# Editing a nanobody against a Fic family protein

The target, a Fic family protein from Salicibibacter: MIFRVLTKGYITSVVTRPLTECLIRNIHSLILKGIDTDQAGAYRRQDVVITGASHSVTPHLKIADDLEELMRWYTSALENNKGHSIEIAAILHSKFVNIHPFLDGNGRTGRLLMNFELMRAGYLPVIIQVDDRQKYYEALDHAGVNNDYTMLIDMVASLEVGALEKYLELL

The starting nanobody, numbered sequentially along its chain: QVQLVESGGGLVQAGGSLRLSCAASGFPFDDYDMYWYRQAPGKEREWVAAIDDSGRVAEYADSVKGRFTISRDNAKNTVYLQMNSLKPEDTAVYYCYVRYNGEYWGQGTQVTVSA

This is the structural model for those sequences.
């Protein structure tokens, strides 16, 4: 799959450097390459609605500010060793998807950012399988509504253990 | 390979409701945002609604806000459009759409709203 190849190759080439807002836009551009060139890396210019009314995403006029705040949080978390790397990756993912900055591809971009941080920190990348998708959506909603990331962190940690177990089976 | 199959269209009186379905296959449905478009006779195809891959975030054209609701069931690889308070101007062929490794359209389902 082109997504897997681009993700793997891209992660290998950038794992040693910190995430930036520019890198987020470049990652989104790669995901939409050959699909929608006009929207690749471009923030939405319109507001969206929350299905089910659990919580709200960033108004389009505040996207740039909220992304800048996300990057300040991320830099601070890394520089001050605030939290376990799995916690940082999970919270980064939740905060990004709650901003929802693009018209298309926010989910794929957010999951790639999570795996970028996992791999940068020396962990294996994780894949949220079909059977795990309902739990994943519940964890995202819980984090967005309550600012309580424990469900998402626990899920990412469990996926990481599963990825390590599969890796050990190949040895 | 990619297949999008709409159903649930029909004839309904103004003020009525219909629920459209789009069964999707041939791509990783859970990873992709899904769209509804419509095309009235003699008009260009226009966007109606979008829903993100998680089903948590939706977007609507101004003409349908408050009347239409998009949803998805990722376990069934299906996207839905609940259309309430239908008006004659909603009469169109409704299309399911995805941007995957290209643009893919369903065959469409006819919705006709009589006065």

Every structure and binding effect described here is a computational prediction, not a measurement.

## Trial 1: D53E

Problem. In the binder's CDR2, Asp53 forms a salt bridge with target Arg111. Relative to the starting design, our first reference, would D53E be expected to raise or lower binding?

Solution. Lower it sharply, most likely. The variant cannot be placed reliably on the target. Glutamate keeps the charge but adds a methylene, so the site probably needs the shorter reach of aspartate.

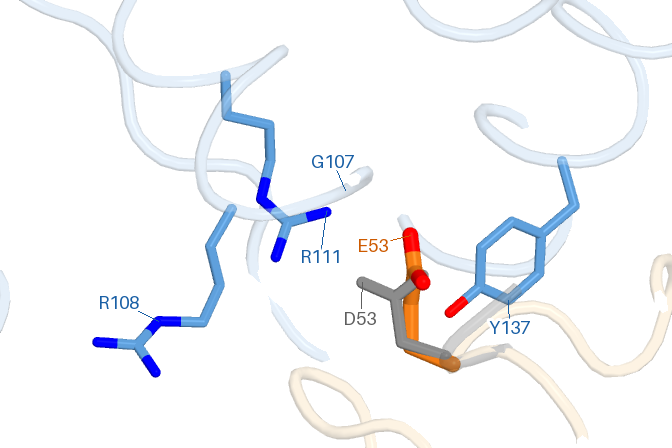
D53E near target Gly107, Arg108, Arg111 and Tyr137, with the old side chain gray, the new one orange and target residues blue. In every panel, a dashed line is a polar contact in that particular model; some don't hold up in repeat predictions, and the text doesn't count them.

## Trial 2: D33N and A58H

Problem. Asp33 in CDR1 hydrogen-bonds to the backbone of target Gly105 and lies against Asp104 despite their like charges. Ala58 in CDR2 makes a backbone-to-backbone hydrogen bond with target Val49. Does predicted binding get worse or better with D33N and A58H?

Solution. Much worse, most likely, and no convincing complex emerges. Asparagine might weaken the bond to Gly105, or histidine might crowd the backbone pairing, but the two effects cannot be separated.

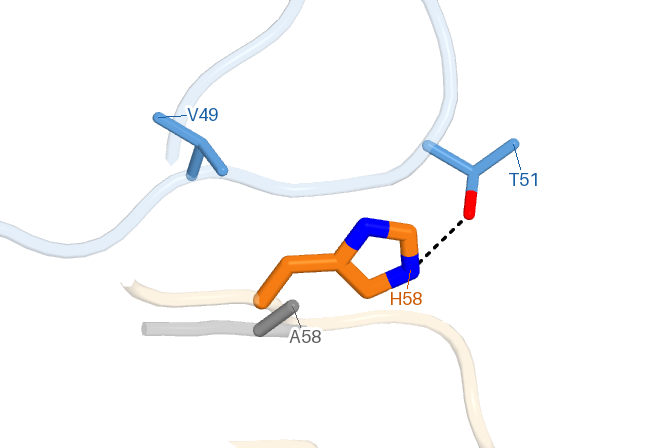
A58H beside target Val49 and Thr51.

## Trial 3: G55Y

Problem. Gly55 in CDR2 only grazes target Thr51. Does G55Y make a better or a worse binder?

Solution. A worse binder, by prediction. Tyr55 rests against target Val97 and Leu140, while target Tyr137 trades its contact with binder Ser54 for one with Arg56. The ring finds partners, but perhaps at the cost of a loop shape that glycine allows.

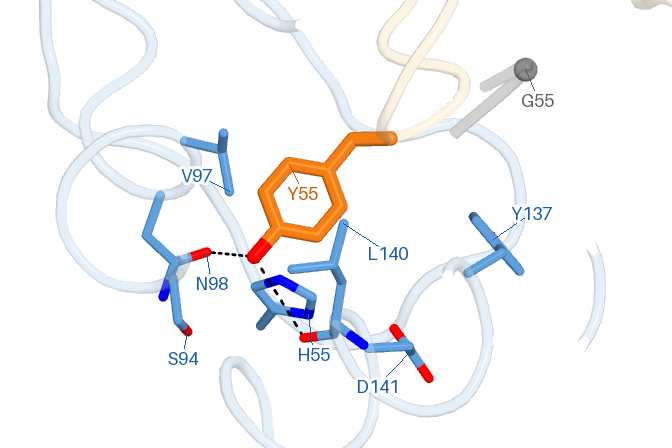
G55Y near target Val97, Tyr137 and Leu140, with the old binder overlaid on the new pose.

## Trial 4: D30V and R99K

Problem. Asp30 in CDR1 has a backbone hydrogen bond with target Arg133. Arg99 in CDR3 contacts target Ile35 and Asp36, forming a salt bridge with the latter. Do D30V and R99K together favour binding or disfavour it?

Solution. They are predicted to favour it, and both enter the reference. Val30 lies against Arg133, while Lys99 keeps the old contacts and adds a salt bridge to target Asp104. Target Tyr137 gains a backbone hydrogen bond with binder Asp53 and loses its bond to framework Asn74. Nonpolar packing at 30 and a charge shared between two acids at 99 could both help, but neither edit is tested alone.

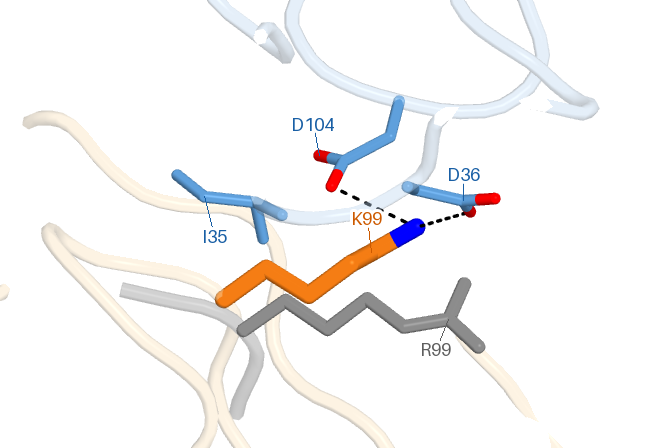
R99K with target Ile35, Asp36 and Asp104.

## Trial 5: R56F

Problem. Arg56 in CDR2 makes backbone hydrogen bonds with target Thr51 and a salt bridge with Asp141. Is R56F expected to increase affinity?

Solution. No; a large decrease is expected, and the variant has no dependable binding position. A rigid, uncharged ring is probably a poor substitute for a flexible, positive side chain beside Asp141.

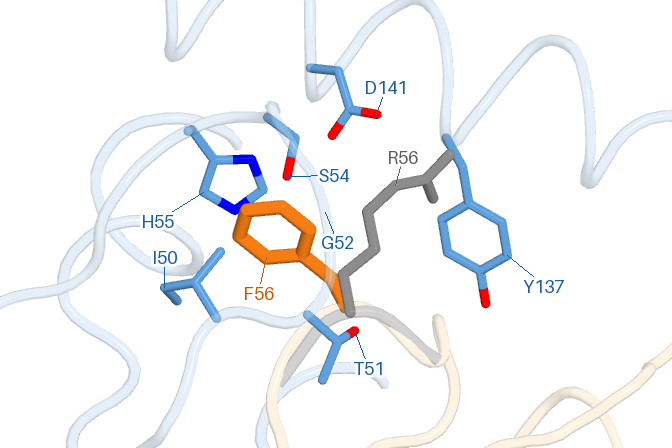
R56F near target Thr51, Tyr137 and Asp141, with the variant overlaid on the earlier pose.

## Trial 6: G102R

Problem. Gly102 in CDR3 makes only glancing contact with target Ile35. Statement: G102R would impair recognition of the target. True?

Solution. Not true; recognition is predicted to improve, and G102R joins the reference. Arg102 has no lasting contact with the target, although binder Asp31 now packs against target Arg108. The contacts do not really explain the gain, which may come indirectly from loop shape or overall charge.

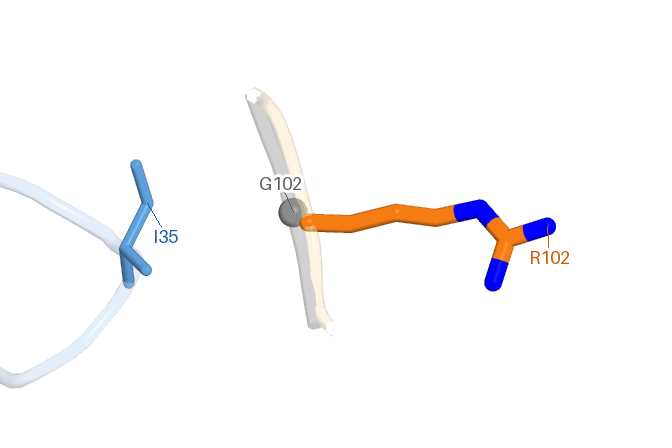
G102R and target Ile35.

## Trial 7: N101T

Problem. Asn101, also in CDR3, just brushes target Ile35. Would N101T be expected to raise or lower binding relative to the reference?

Solution. Neither; it would likely leave binding about the same, so Asn101 stays. Thr101 is just as marginal to the interface, which suggests that either small polar residue serves here.

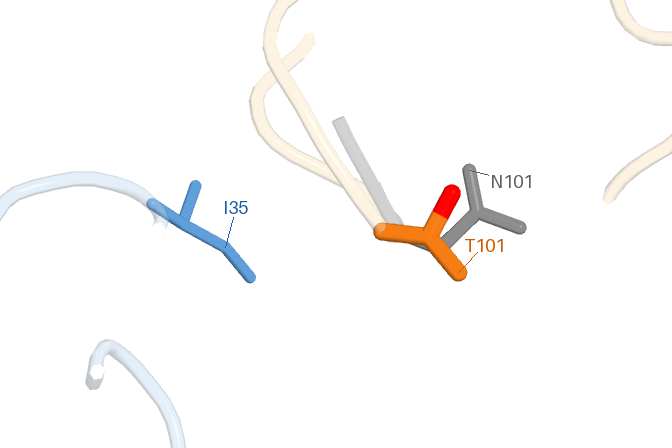
N101T and target Ile35.

## Trial 8: D31V

Problem. Asp31 in CDR1 forms salt bridges with target Arg111 and Arg133, and meets Arg108 through packing and a backbone hydrogen bond. Does binding get worse or better with D31V?

Solution. Far worse, most likely, with no well-defined complex. Valine cannot make either salt bridge, and this cluster of arginines probably needs a negative charge facing it.

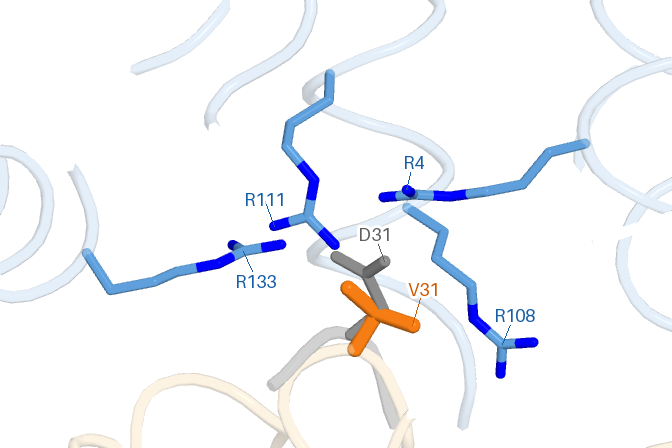
D31V among target Arg4, Arg108, Arg111 and Arg133.

## Trial 9: V30D and K99R

Problem. In the current reference, Val30 contacts target Val130 and Arg133, with a backbone hydrogen bond to the latter. Lys99 touches target Ile35 and bridges Asp36 and Asp104. Does restoring the original residues, through V30D and K99R, make a better or a worse binder?

Solution. A much worse binder is predicted. Asp30 keeps Arg133 but loses Val130, and Arg99 keeps Ile35 and Asp104 but loses Asp36. Backbone hydrogen bonds from binder Asp53 to target Tyr137 and from Arg56 to Thr51 also drop out, while Arg56 gains a bond to target His55 and Asn74 one to Tyr137.

This agrees with trial 4, again without separating the edits. In both trials arginine pairs with just one acid, whereas lysine pairs with two.

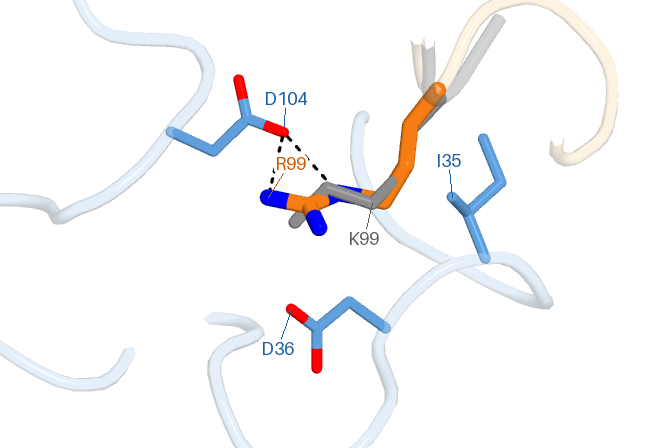
K99R with target Ile35, Asp36 and Asp104.

## Trial 10: Y35G and G55D

Problem. Tyr35 in CDR1 hydrogen-bonds to target Asp104, and the backbone of Gly55 now bonds to target Thr51. Do Y35G and G55D favour binding or disfavour it?

Solution. They strongly disfavour it in the prediction, which finds no trustworthy pose. Y35G removes both a ring and a hydrogen bond donor, while G55D may restrict the CDR2 loop. Either or both could be responsible.

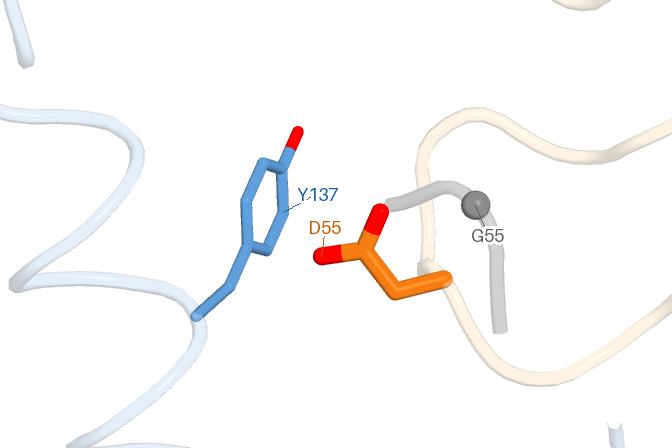
G55D near target Tyr137, with the variant overlaid on the earlier pose.

## Trial 11: S54T

Problem. Ser54 in CDR2 sits against target Tyr137. Is S54T expected to increase affinity?

Solution. No; little change is expected, and the reference keeps serine. Thr54 holds the same contact, so the extra methyl group seems to fit. Elsewhere, gains and losses may cancel: binder Arg56 reaches target Leu140 and Asn74 bonds to Tyr137, while Asp31 stops packing against Arg108 and Asp53 loses its backbone bond to Tyr137.

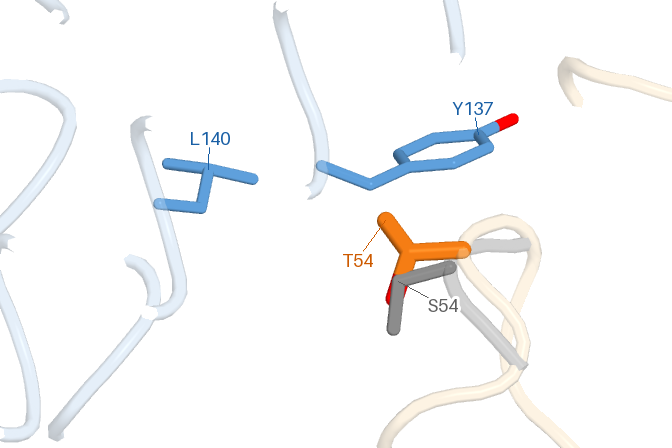
S54T beside target Tyr137 and Leu140.

## Trial 12: Y35R

Problem. The reference retains Tyr35 and its hydrogen bond to target Asp104. Statement: Y35R would impair recognition of the target. True?

Solution. True; recognition is predicted to suffer badly. Arg35 does form a salt bridge with Asp104, but binder Gly55 and Arg56 each lose a backbone hydrogen bond to target Thr51. Tyrosine's shape may help seat the binder in a way that a complementary charge cannot, an idea also consistent with trial 10.

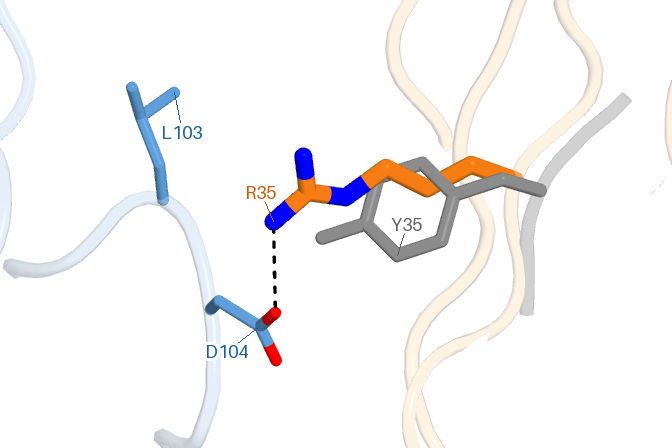
Y35R beside target Leu103 and Asp104.

## Trial 13: R56V

Problem. Arg56 is held to target Thr51 by backbone hydrogen bonds and lies against Asp141. Would R56V be expected to raise or lower binding?

Solution. Lower it greatly, most likely, and the variant's position on the target is uncertain. Valine is much smaller than the phenylalanine of trial 5, so bulk alone is an unlikely explanation. Both lack arginine's reach and charge.

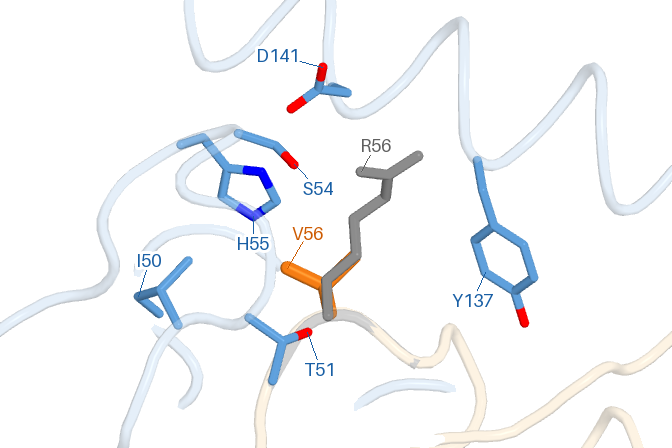
R56V near target Thr51, Tyr137 and Asp141, with the variant overlaid on the earlier pose.

## Trial 14: E59L

Problem. Glu59 in CDR2 lies against target Gln46 and hydrogen-bonds to it. Does binding get worse or better with E59L?

Solution. Better, most likely, and E59L is carried into the reference. Leu59 gives up the hydrogen bond but packs against both Gln46 and target Val48. Covering the valine with a hydrophobic side chain is plausibly worth more than an exposed polar bond, and it avoids partly burying a charge.

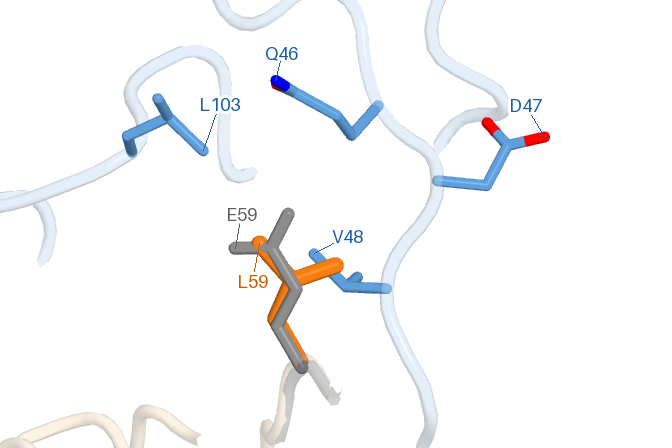
E59L with target Gln46, Asp47, Val48 and Leu103.

## Trial 15: Y32Q

Problem. Tyr32 in CDR1 rests against target Arg108. Does Y32Q make a better or a worse binder?

Solution. A worse binder, according to the prediction. Gln32 hydrogen-bonds to Arg108, while binder Asp53 loses a hydrogen bond to target Tyr137. An aromatic ring offers arginine a broad surface and possibly a cation–π interaction, which one polar bond apparently cannot replace.

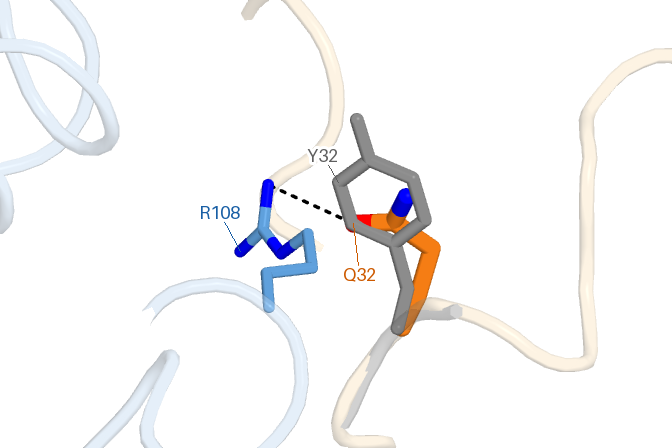
Y32Q and target Arg108.

## Trial 16: R56I

Problem. In this reference, Arg56 has its backbone hydrogen bonds with target Thr51 and a salt bridge to Asp141. Does R56I favour binding or disfavour it?

Solution. It is predicted to disfavour it heavily. Ile56 preserves the bonds to Thr51 but loses the salt bridge, so the backbone pairing appears insufficient. All three hydrophobic replacements point to a need for a long, positive side chain near Asp141.

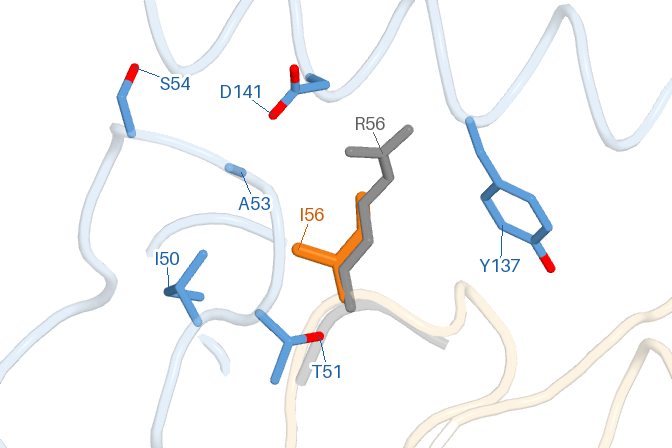
R56I near target Ile50, Thr51, Tyr137 and Asp141.

## What this target wants from a binder

The best design is the reference set in trial 14, carrying D30V, E59L, R99K and G102R. Its interface is modelled with confidence, and it is predicted to bind far better than the starting nanobody.

Its sequence: QVQLVESGGGLVQAGGSLRLSCAASGFPFVDYDMYWYRQAPGKEREWVAAIDDSGRVALYADSVKGRFTISRDNAKNTVYLQMNSLKPEDTAVYYCYVKYNREYWGQGTQVTVSA

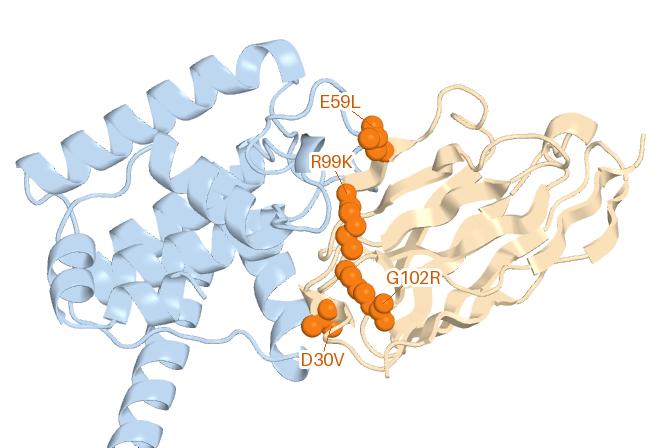
The final complex, with the target pale blue, the binder pale orange and the side chains that differ from the start as orange spheres.

Facing the target's helical arginines, the predictions favour aspartates at binder positions 31 and 53, both paired with Arg111 and Arg133, and tyrosine at 32 against Arg108. Facing the target's acids, they favour Tyr35 at Asp104 and Arg56 near Asp141. Binder Lys99, bridging Asp36 and Asp104, and Val30, against Val130 and Arg133, are supported as a pair.

Along the target loop from Gln46 to Thr51, the favoured design makes backbone hydrogen bonds through binder Gly55, Arg56 and Ala58, with nonpolar packing from Val57, Leu59 and Tyr60. Arginine is preferred to glycine at binder position 102 for unclear reasons, while positions 54 and 101 tolerate threonine.

The predictions argue against lengthening Asp53, putting hydrophobic residues at 31 or 56, adding bulk at 55, replacing Tyr32 or Tyr35, and combining D33N with A58H. A new hydrogen bond or salt bridge does not ensure better predicted binding, especially when existing contacts are lost along the way.